Student: The target is a DUF5615 domain-containing protein from unclassified Bacteroidota, and the binder is an antibody Fv. The site seems awkward: lysines and an arginine sit among acidic residues, with asparagines and a few greasy side chains between them. A binder has to meet each charge with its opposite, avoid setting like against like, and still find something to pack against. These are the sequences, each chain numbered sequentially from its first residue.
Target: MKFLIDVCLGVLIEKKLSESFNYDFKNIRDIDSQMEDTNILKIAYNEKRIIITSDKDFGELIFKNKMKHHGILLLKFDDLPFNNRVDAIINILKNYNKYLDNNFCVYHNNKLRIKKL
Starting binder, VH and VL: VH: DVQLQESGPSLVKPSQTLSLTCSVTGDSVSSRDWSWIRKFPGNRLEYMGYVSYNGDTYYNPSLKSRISITRDTSKNQYYLDLNSVTTEDTATYYCANLERNYWGQGTLVTVSA VL: DIVLTQSPATLSVTPGNSVSLSCRASQSVFINLHWYQQKSHESPRLLIKYPKKRASGIPSRFSGSGSGTDFTLSINSVETEDFGMYFCQQSYNDVVTFGGGTKLEIK

In silico complex, binder last:
Amino acid sequence: MKFLIDVCLGVLIEKKLSESFNYDFKNIRDIDSQMEDTNILKIAYNEKRIIITSDKDFGELIFKNKMKHHGILLLKFDDLPFNNRVDAIINILKNYNKYLDNNFCVYHNNKLRIKKL
Amino acid sequence: DVQLQESGPSLVKPSQTLSLTCSVTGDSVSSRDWSWIRKFPGNRLEYMGYVSYNGDTYYNPSLKSRISITRDTSKNQYYLDLNSVTTEDTATYYCANLERNYWGQGTLVTVSA
Amino acid sequence: DIVLTQSPATLSVTPGNSVSLSCRASQSVFINLHWYQQKSHESPRLLIKYPKKRASGIPSRFSGSGSGTDFTLSINSVETEDFGMYFCQQSYNDVVTFGGGTKLEIK
């Protein structure tokens, strides 16, 4: 599986994910840390990567502006301690990875759901 | 450290199948997309295709009916088969992963009678 | 197919001078354009991934710019080890293509 990790998740989460999985992770930080969300979507679509982000603005880009994607994992967990945020992402990528392909998924209140139009 | 090494014949007769092996160490063939690229005598580079981490393949349309890229995850190898070669297929062949910037050393294959 | 046209085909330069190499795409490739160097008898060496991001270990005299259809690789103060072939490569769609190359040679 191929992922694109948004800057907003932070370097420690990037490191934890690469240590926990042999997935193909690419970090926006390594391309352009100031990249606009529309350009993040273009890279992810062209490279067939699932975006992992906490930026809610992706919802508008997908559902209002109808931009293409191969999957988006939107994490709404800013209220959680760091270790709980890491554990949530690891659990999703380990046990629910097959639901991420081509879907807009939202993690909020300890639940993972697929958001549809 | 990740290393890629091409192996196979250096001379192939016209109309035969060119078969090459890429041996990968330091990374898993099942975890990445793996490509074949060739360089012609005039220094022109051609992307030939790839095999994906999930086994799906992509082939350059110019080679579509002649090319096959396969893998053996138990040997950590992937392969190129190019059918019905002509002298125009004389080139240095590279196995590669462009995303990770992994390249083999290249192997020169000459197609001649 | 997205055609990448590199110019000039050959560029003669005295070491210490600066040069610019052009790559033009037949249609927009957004920022999915990369630059490689290849010396005789060596594998291609990634210089710039995306228009501006230098690869690990690449000297700061190499820089890139552009987006869409027009891209430039710049070499400030060319050194003798910089002579060789330079290729652009696009990854915008599934049909990956390379440019025809620019040969950088000593004047």

Tutor: One caution first: both the structures and the effects on binding are computed, the latter from how a structure prediction model scores the interface, and nothing here is measured. In the starting model, VH covers target Met1, Lys2 and the stretch from Asn22 to Lys26, while VL covers Asp30 to Lys48. VH brings mostly charged side chains, and VL brings more aromatic ones. Each candidate alters the working design, meaning the best one so far.

Student: Start in CDR-H1. What happens with serine 31 to alanine in VH?

Tutor: This candidate ranks higher, so the change is carried forward. The serine hydrogen-bonds to target Asn22, whereas the alanine only grazes Asn22 and Asp24. The hydrogen bond is evidently dispensable in the model. Perhaps a small nonpolar side chain avoids the cost of burying a hydroxyl, but the contacts alone don't show a gain.

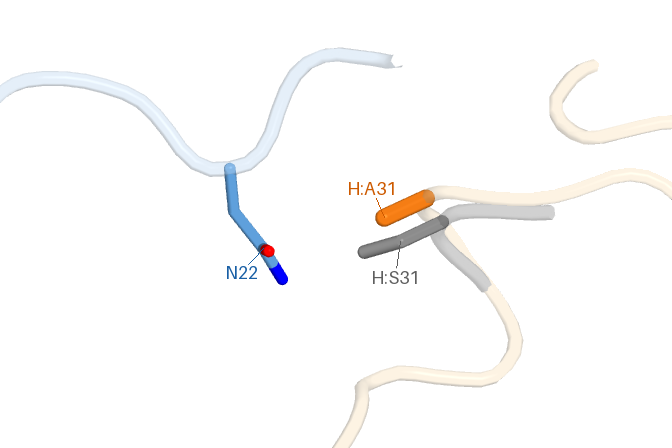
Serine 31 to alanine in VH, with the old side chain gray, the new one orange and the target's Asn22 blue. The close-ups each come from a single predicted structure, whose polar contacts are dashed; the description keeps to bonds found in a majority of the models.

Student: Two positions along in the same loop, what about aspartate 33 to phenylalanine in VH?

Tutor: It ranks far lower, and the working design stays as it is. Asp33 forms a salt bridge with target Lys2. With phenylalanine the model no longer places the binder with confidence, so there are no new contacts to read. A likely reason is that an uncharged ring cannot replace the negative charge that answers the lysine.

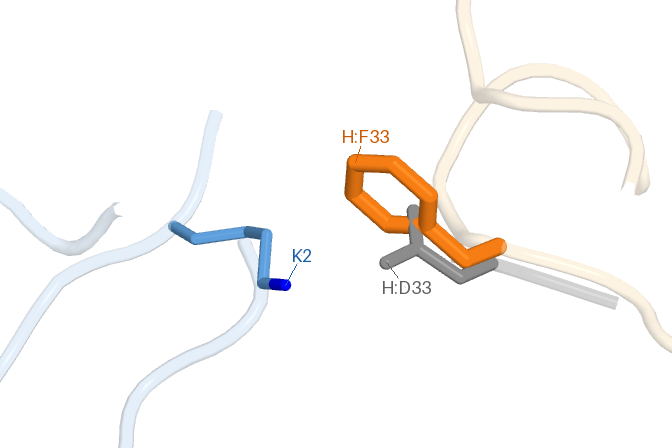
Aspartate 33 to phenylalanine in VH, laid onto the earlier design's pose, near the target's Lys2.

Student: And tyrosine 53 to methionine in VH, in CDR-H2?

Tutor: That change is computed to be strongly unfavorable and is dropped. Tyr53 lies against target Met1 and Lys2. Methionine is also fairly large and nonpolar, yet the modelled complex loses its reliable placement. I infer that the aromatic side chain matters here, though this one candidate can't separate the ring from its hydroxyl.

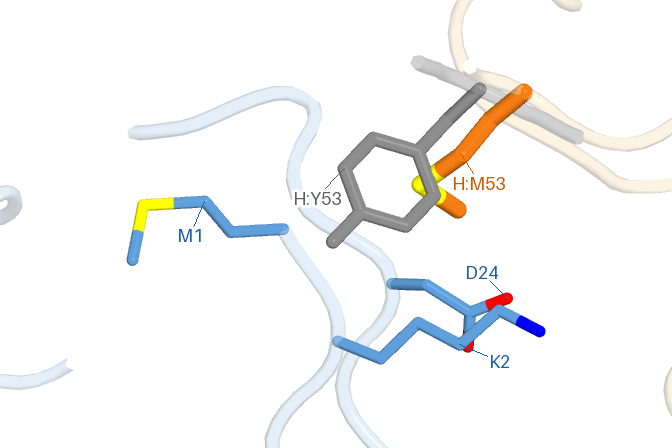
Tyrosine 53 to methionine in VH, near the target's Met1, Lys2 and Asp24.

Student: In CDR-H3, glutamate 99 to aspartate in VH keeps the charge and shortens the side chain. How does it fare?

Tutor: It ranks higher and joins the working design. The glutamate pairs with target Lys2 and Arg49, and the aspartate pairs with Lys26 and Arg49. Both sit uncomfortably near the acids Asp24 and Glu47. The shorter acid may simply fit this mixed-charge pocket better, but the contacts are too alike to prove it.

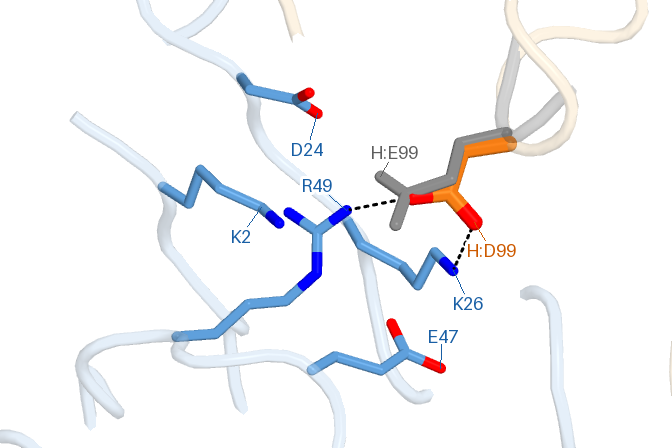
Glutamate 99 to aspartate in VH, among the target's Lys2, Asp24, Lys26, Glu47 and Arg49.

Student: Back to position 33 of VH, now aspartate to lysine?

Tutor: The candidate falls far below the working design, which keeps its aspartate. Asp33's salt bridge to target Lys2 is replaced by a second positive charge facing that lysine, and again the model finds no placement it trusts. Repulsion between like charges is the plain inference. Together with the phenylalanine result, it suggests that this spot needs an acid.

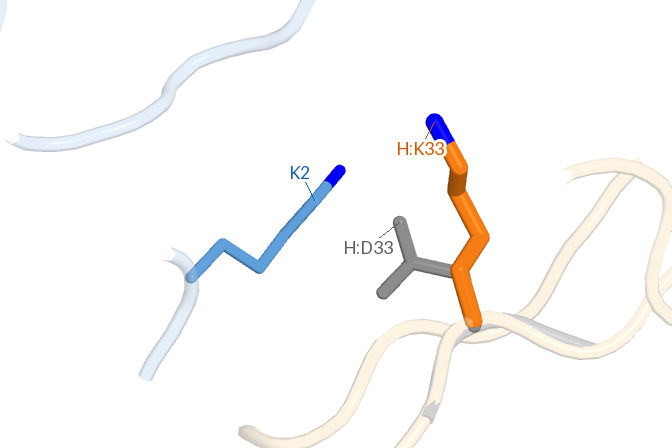
Aspartate 33 to lysine in VH, laid onto the earlier design's pose, near the target's Lys2.

Student: Moving to VL, what does asparagine 32 to leucine do in CDR-L1?

Tutor: It is computed to be favorable, and the leucine is kept. The asparagine makes only glancing contact with target Asn46 and Glu47, while the leucine settles firmly against Asn46. Nearby, VL Ile31 loses its contact with target Ile43, and VL Lys49 no longer crowds the like-charged Lys26. The larger nonpolar side chain probably helps by filling space, though those neighboring shifts may contribute.

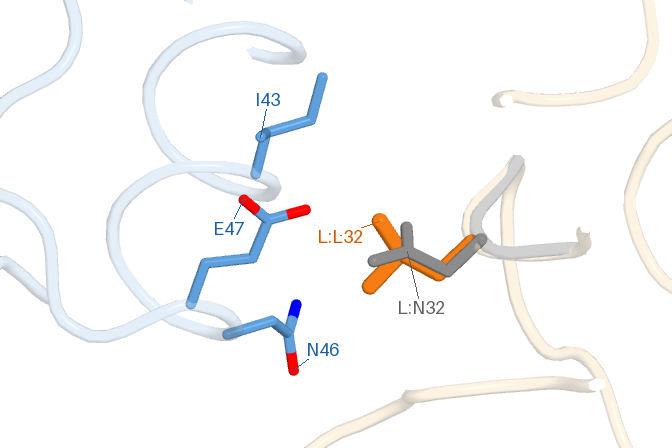
Asparagine 32 to leucine in VL, near the target's Ile43, Asn46 and Glu47.

Student: Tyrosine 92 to phenylalanine in VL, in CDR-L3, removes just a hydroxyl. What is the result?

Tutor: The two rank about level, so the working design keeps tyrosine. Either ring rests against target Asn46. The hydroxyl therefore seems to add little here, and the shared ring does the work.

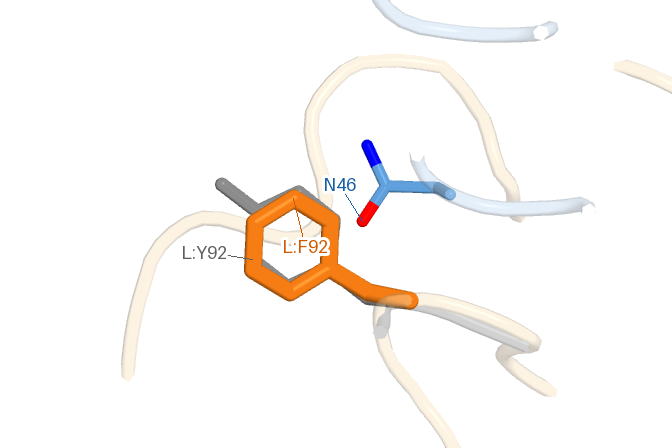
Tyrosine 92 to phenylalanine in VL, near the target's Asn46.

Student: Then the reverse swap in CDR-L1, phenylalanine 30 to tyrosine in VL?

Tutor: No real difference in rank, and the phenylalanine stays. Phe30 touches target Asn39 and Lys42, and the tyrosine keeps only Lys42. Meanwhile VL Ile31 picks up Met35, Asn39 and Ile43. Those gains may offset the lost contact, which would fit the level result.

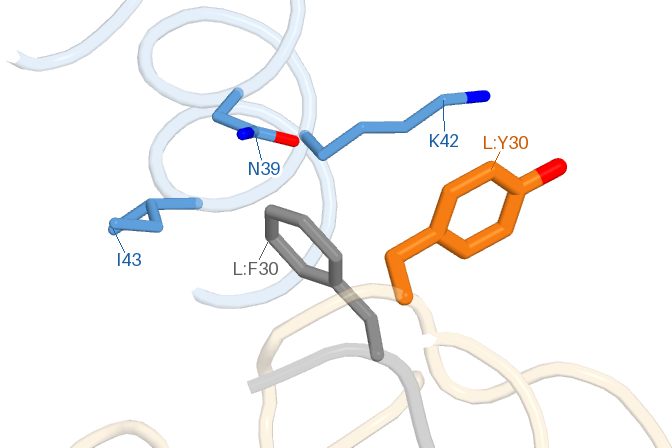
Phenylalanine 30 to tyrosine in VL, near the target's Asn39, Lys42 and Ile43.

Student: In VH again, arginine 32 to asparagine in CDR-H1?

Tutor: It ranks far lower, and the arginine remains. Arg32's side chain hydrogen-bonds to the backbone of target Asn22 and Tyr23 and to the side chain of Asn22, and it also lies against Asp24. Asparagine merely brushes Asn22 and Asp24. The damage spreads: VH Asp99 loses its salt bridge with Lys26, and VH Arg100 loses its own with Asp24, keeping only looser contact. New hydrogen bonds, from the VH Ala31 backbone to that of Met1 and from VH Tyr53 to target Asp101, don't make up for it. Asparagine is probably too short, and it lacks the positive charge.

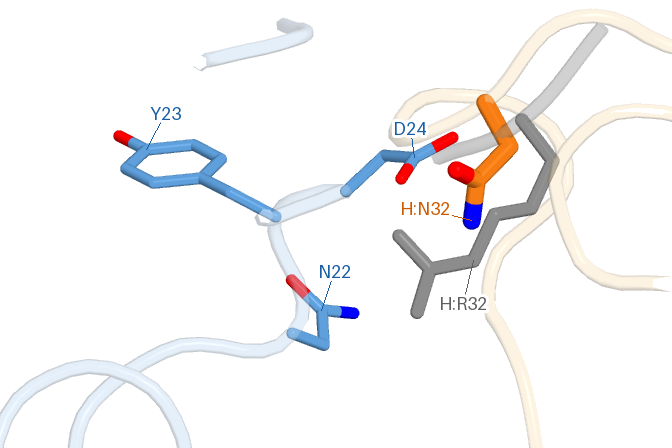
Arginine 32 to asparagine in VH, near the target's Asn22, Tyr23 and Asp24.

Student: What about aspartate 94 to serine in VL, in CDR-L3?

Tutor: This candidate ranks about the same, so the aspartate is retained. Asp94 has a salt bridge with target Lys48. Serine gives that up, but its side chain hydrogen-bonds to the backbone of Asn46 instead. One polar contact appears to stand in for another.

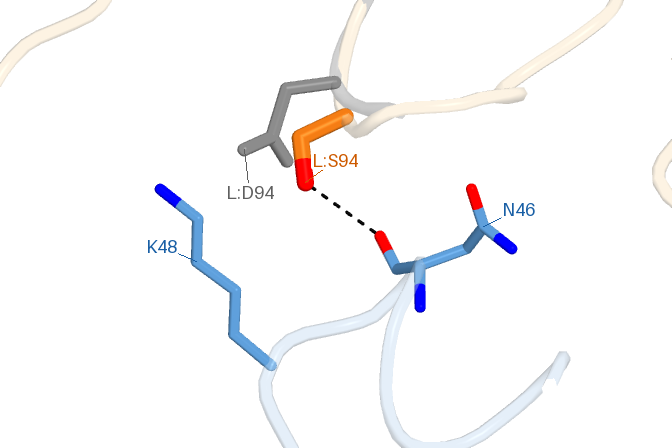
Aspartate 94 to serine in VL, near the target's Asn46 and Lys48.

Student: And aspartate 94 to glutamine at that same VL position?

Tutor: It ranks lower and is not kept. Glutamine also loses the salt bridge, and it has only a faint contact with target Lys48 to show for it. VL Lys49 also drifts back toward the like-charged Lys26. Set beside serine, this suggests that the salt bridge can be given up only if another good polar contact replaces it.

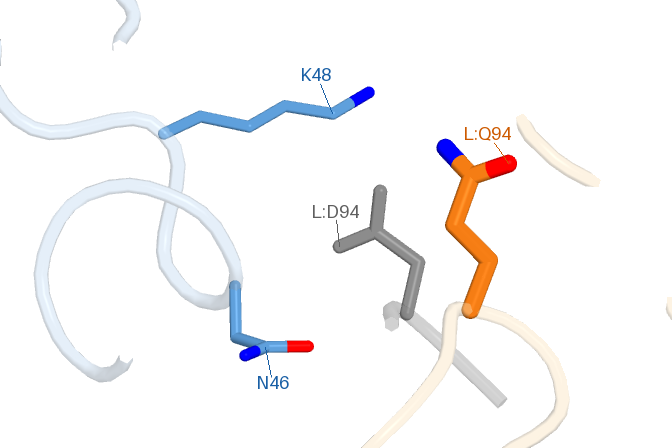
Aspartate 94 to glutamine in VL, near the target's Asn46 and Lys48.

Student: Position 32 of VH once more, this time arginine to histidine?

Tutor: The change is computed to be unfavorable, though not as severely as asparagine was, and the arginine stays. Histidine still lies against target Asn22 but loses every hydrogen bond the arginine makes, along with the contact with Asp24. Around it, VH Asp33 and Tyr53 lose packing against Lys2, and Asp99 loses its salt bridge with Lys26. Neither replacement has arginine's long, charged side chain, which is the likely common fault.

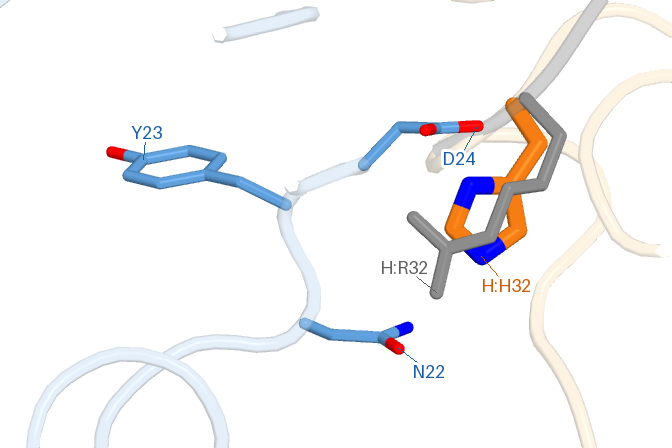
Arginine 32 to histidine in VH, near the target's Asn22, Tyr23 and Asp24.

Student: At the edge of CDR-H1, serine 28 to leucine in VH?

Tutor: It comes out about level with the working design, which keeps serine. The serine hardly meets target Asn22, whereas leucine lies snugly against it, as VH Ala31 now does too. In exchange, VH Arg32 loses its hydrogen bond to the Asn22 side chain. Added nonpolar contact and a lost polar one may roughly cancel.

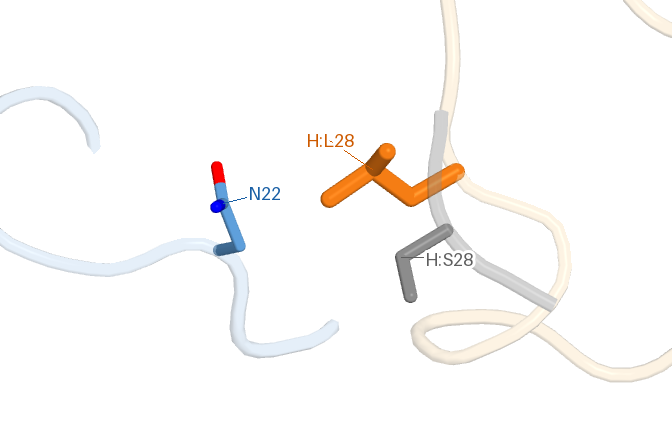
Serine 28 to leucine in VH, near the target's Asn22.

Student: Another lost hydroxyl: tyrosine 50 to phenylalanine in VL, in CDR-L2?

Tutor: This one ranks far lower, so the tyrosine stays. Tyr50 hydrogen-bonds to target Lys26 and Glu47 and rests on Ile31. Phenylalanine keeps the Ile31 contact but cannot make the hydrogen bonds. VL Lys53 also lets go of Asp30, and VL Tyr92 of Asn46. Unlike at position 92, the hydroxyl seems to matter here, since it is all that the change removes.

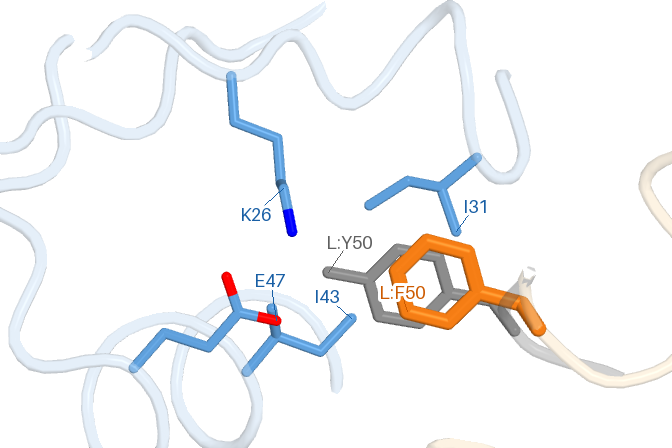
Tyrosine 50 to phenylalanine in VL, near the target's Lys26, Ile31, Ile43 and Glu47.

Student: Right beside it, proline 51 to alanine in VL?

Tutor: It ranks higher and is carried forward. Neither side chain has a lasting contact with the target, and the only listed shift is that VH Asp33 loses some packing against Lys2. The contacts don't explain the gain. Alanine does leave the backbone freer than proline, but any link to the result is a guess.

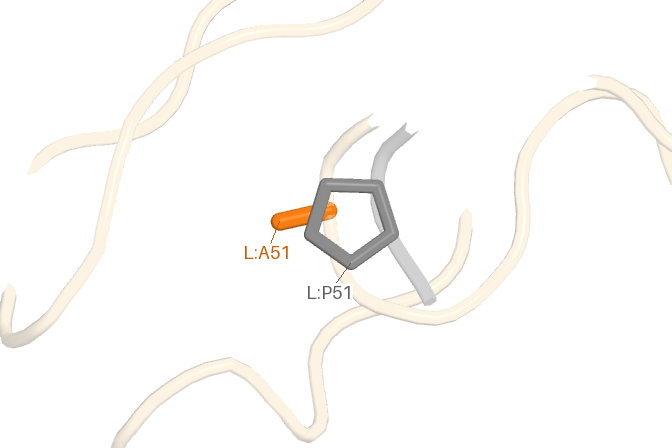
Proline 51 to alanine in VL, with no target residue close enough to be drawn.

Student: And phenylalanine 30 to leucine in VL?

Tutor: It ranks lower, and the phenylalanine is kept. Leucine holds on to target Lys42 but loses Asn39, while VH Asp33 regains packing against Lys2. Tyrosine lost Asn39 as well without dropping in rank, so that contact alone isn't the answer. What leucine lacks is an aromatic ring, and that is the likelier reason.

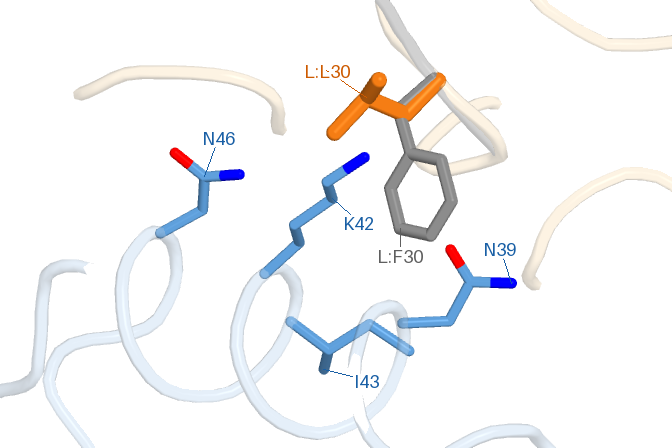
Phenylalanine 30 to leucine in VL, near the target's Asn39, Lys42, Ile43 and Asn46.

Student: Which design stands at the end?

Tutor: The one carrying alanine 31 and aspartate 99 in VH, with leucine 32 and alanine 51 in VL. It ranks far higher than the start, and its modelled interface is confident.
Final binder, VH and VL: VH: DVQLQESGPSLVKPSQTLSLTCSVTGDSVSARDWSWIRKFPGNRLEYMGYVSYNGDTYYNPSLKSRISITRDTSKNQYYLDLNSVTTEDTATYYCANLDRNYWGQGTLVTVSA VL: DIVLTQSPATLSVTPGNSVSLSCRASQSVFILLHWYQQKSHESPRLLIKYAKKRASGIPSRFSGSGSGTDFTLSINSVETEDFGMYFCQQSYNDVVTFGGGTKLEIK

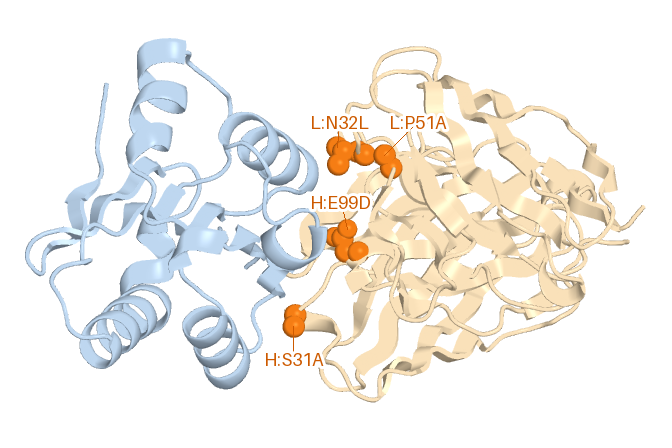
The whole final complex, with the target pale blue, the binder pale orange and the side chains that differ from the start shown as orange spheres.

Student: So what does this target want from a binder?

Tutor: The predictions favor matching its charges precisely. In VH, keep an acid at 33 for target Lys2, since both a neutral ring and a lysine fail there. Keep arginine at 32 for Asn22 and Tyr23, because shorter polar side chains lose its hydrogen bonds. A compact acid at 99 suits the basic cluster of Lys2, Lys26 and Arg49, and Tyr53 is better left alone than made methionine. VH Arg100 pairs with Asp24, but no candidate tests it directly.

In VL, position 50 wants tyrosine, hydroxyl included, while 30 wants an aromatic ring and tolerates either phenylalanine or tyrosine. Position 92 accepts both of those too. Leucine at 32 is favored over asparagine, and 94 needs a side chain that finds a real polar partner, as aspartate and serine do and glutamine does not. Small alanines at VH 31 and VL 51 also help in the model, the second for reasons its contacts don't reveal. Above all, avoid placing positive charge against Lys2, and don't trade away hydrogen bonds around Asn22, Lys26 and Glu47 for bulk alone.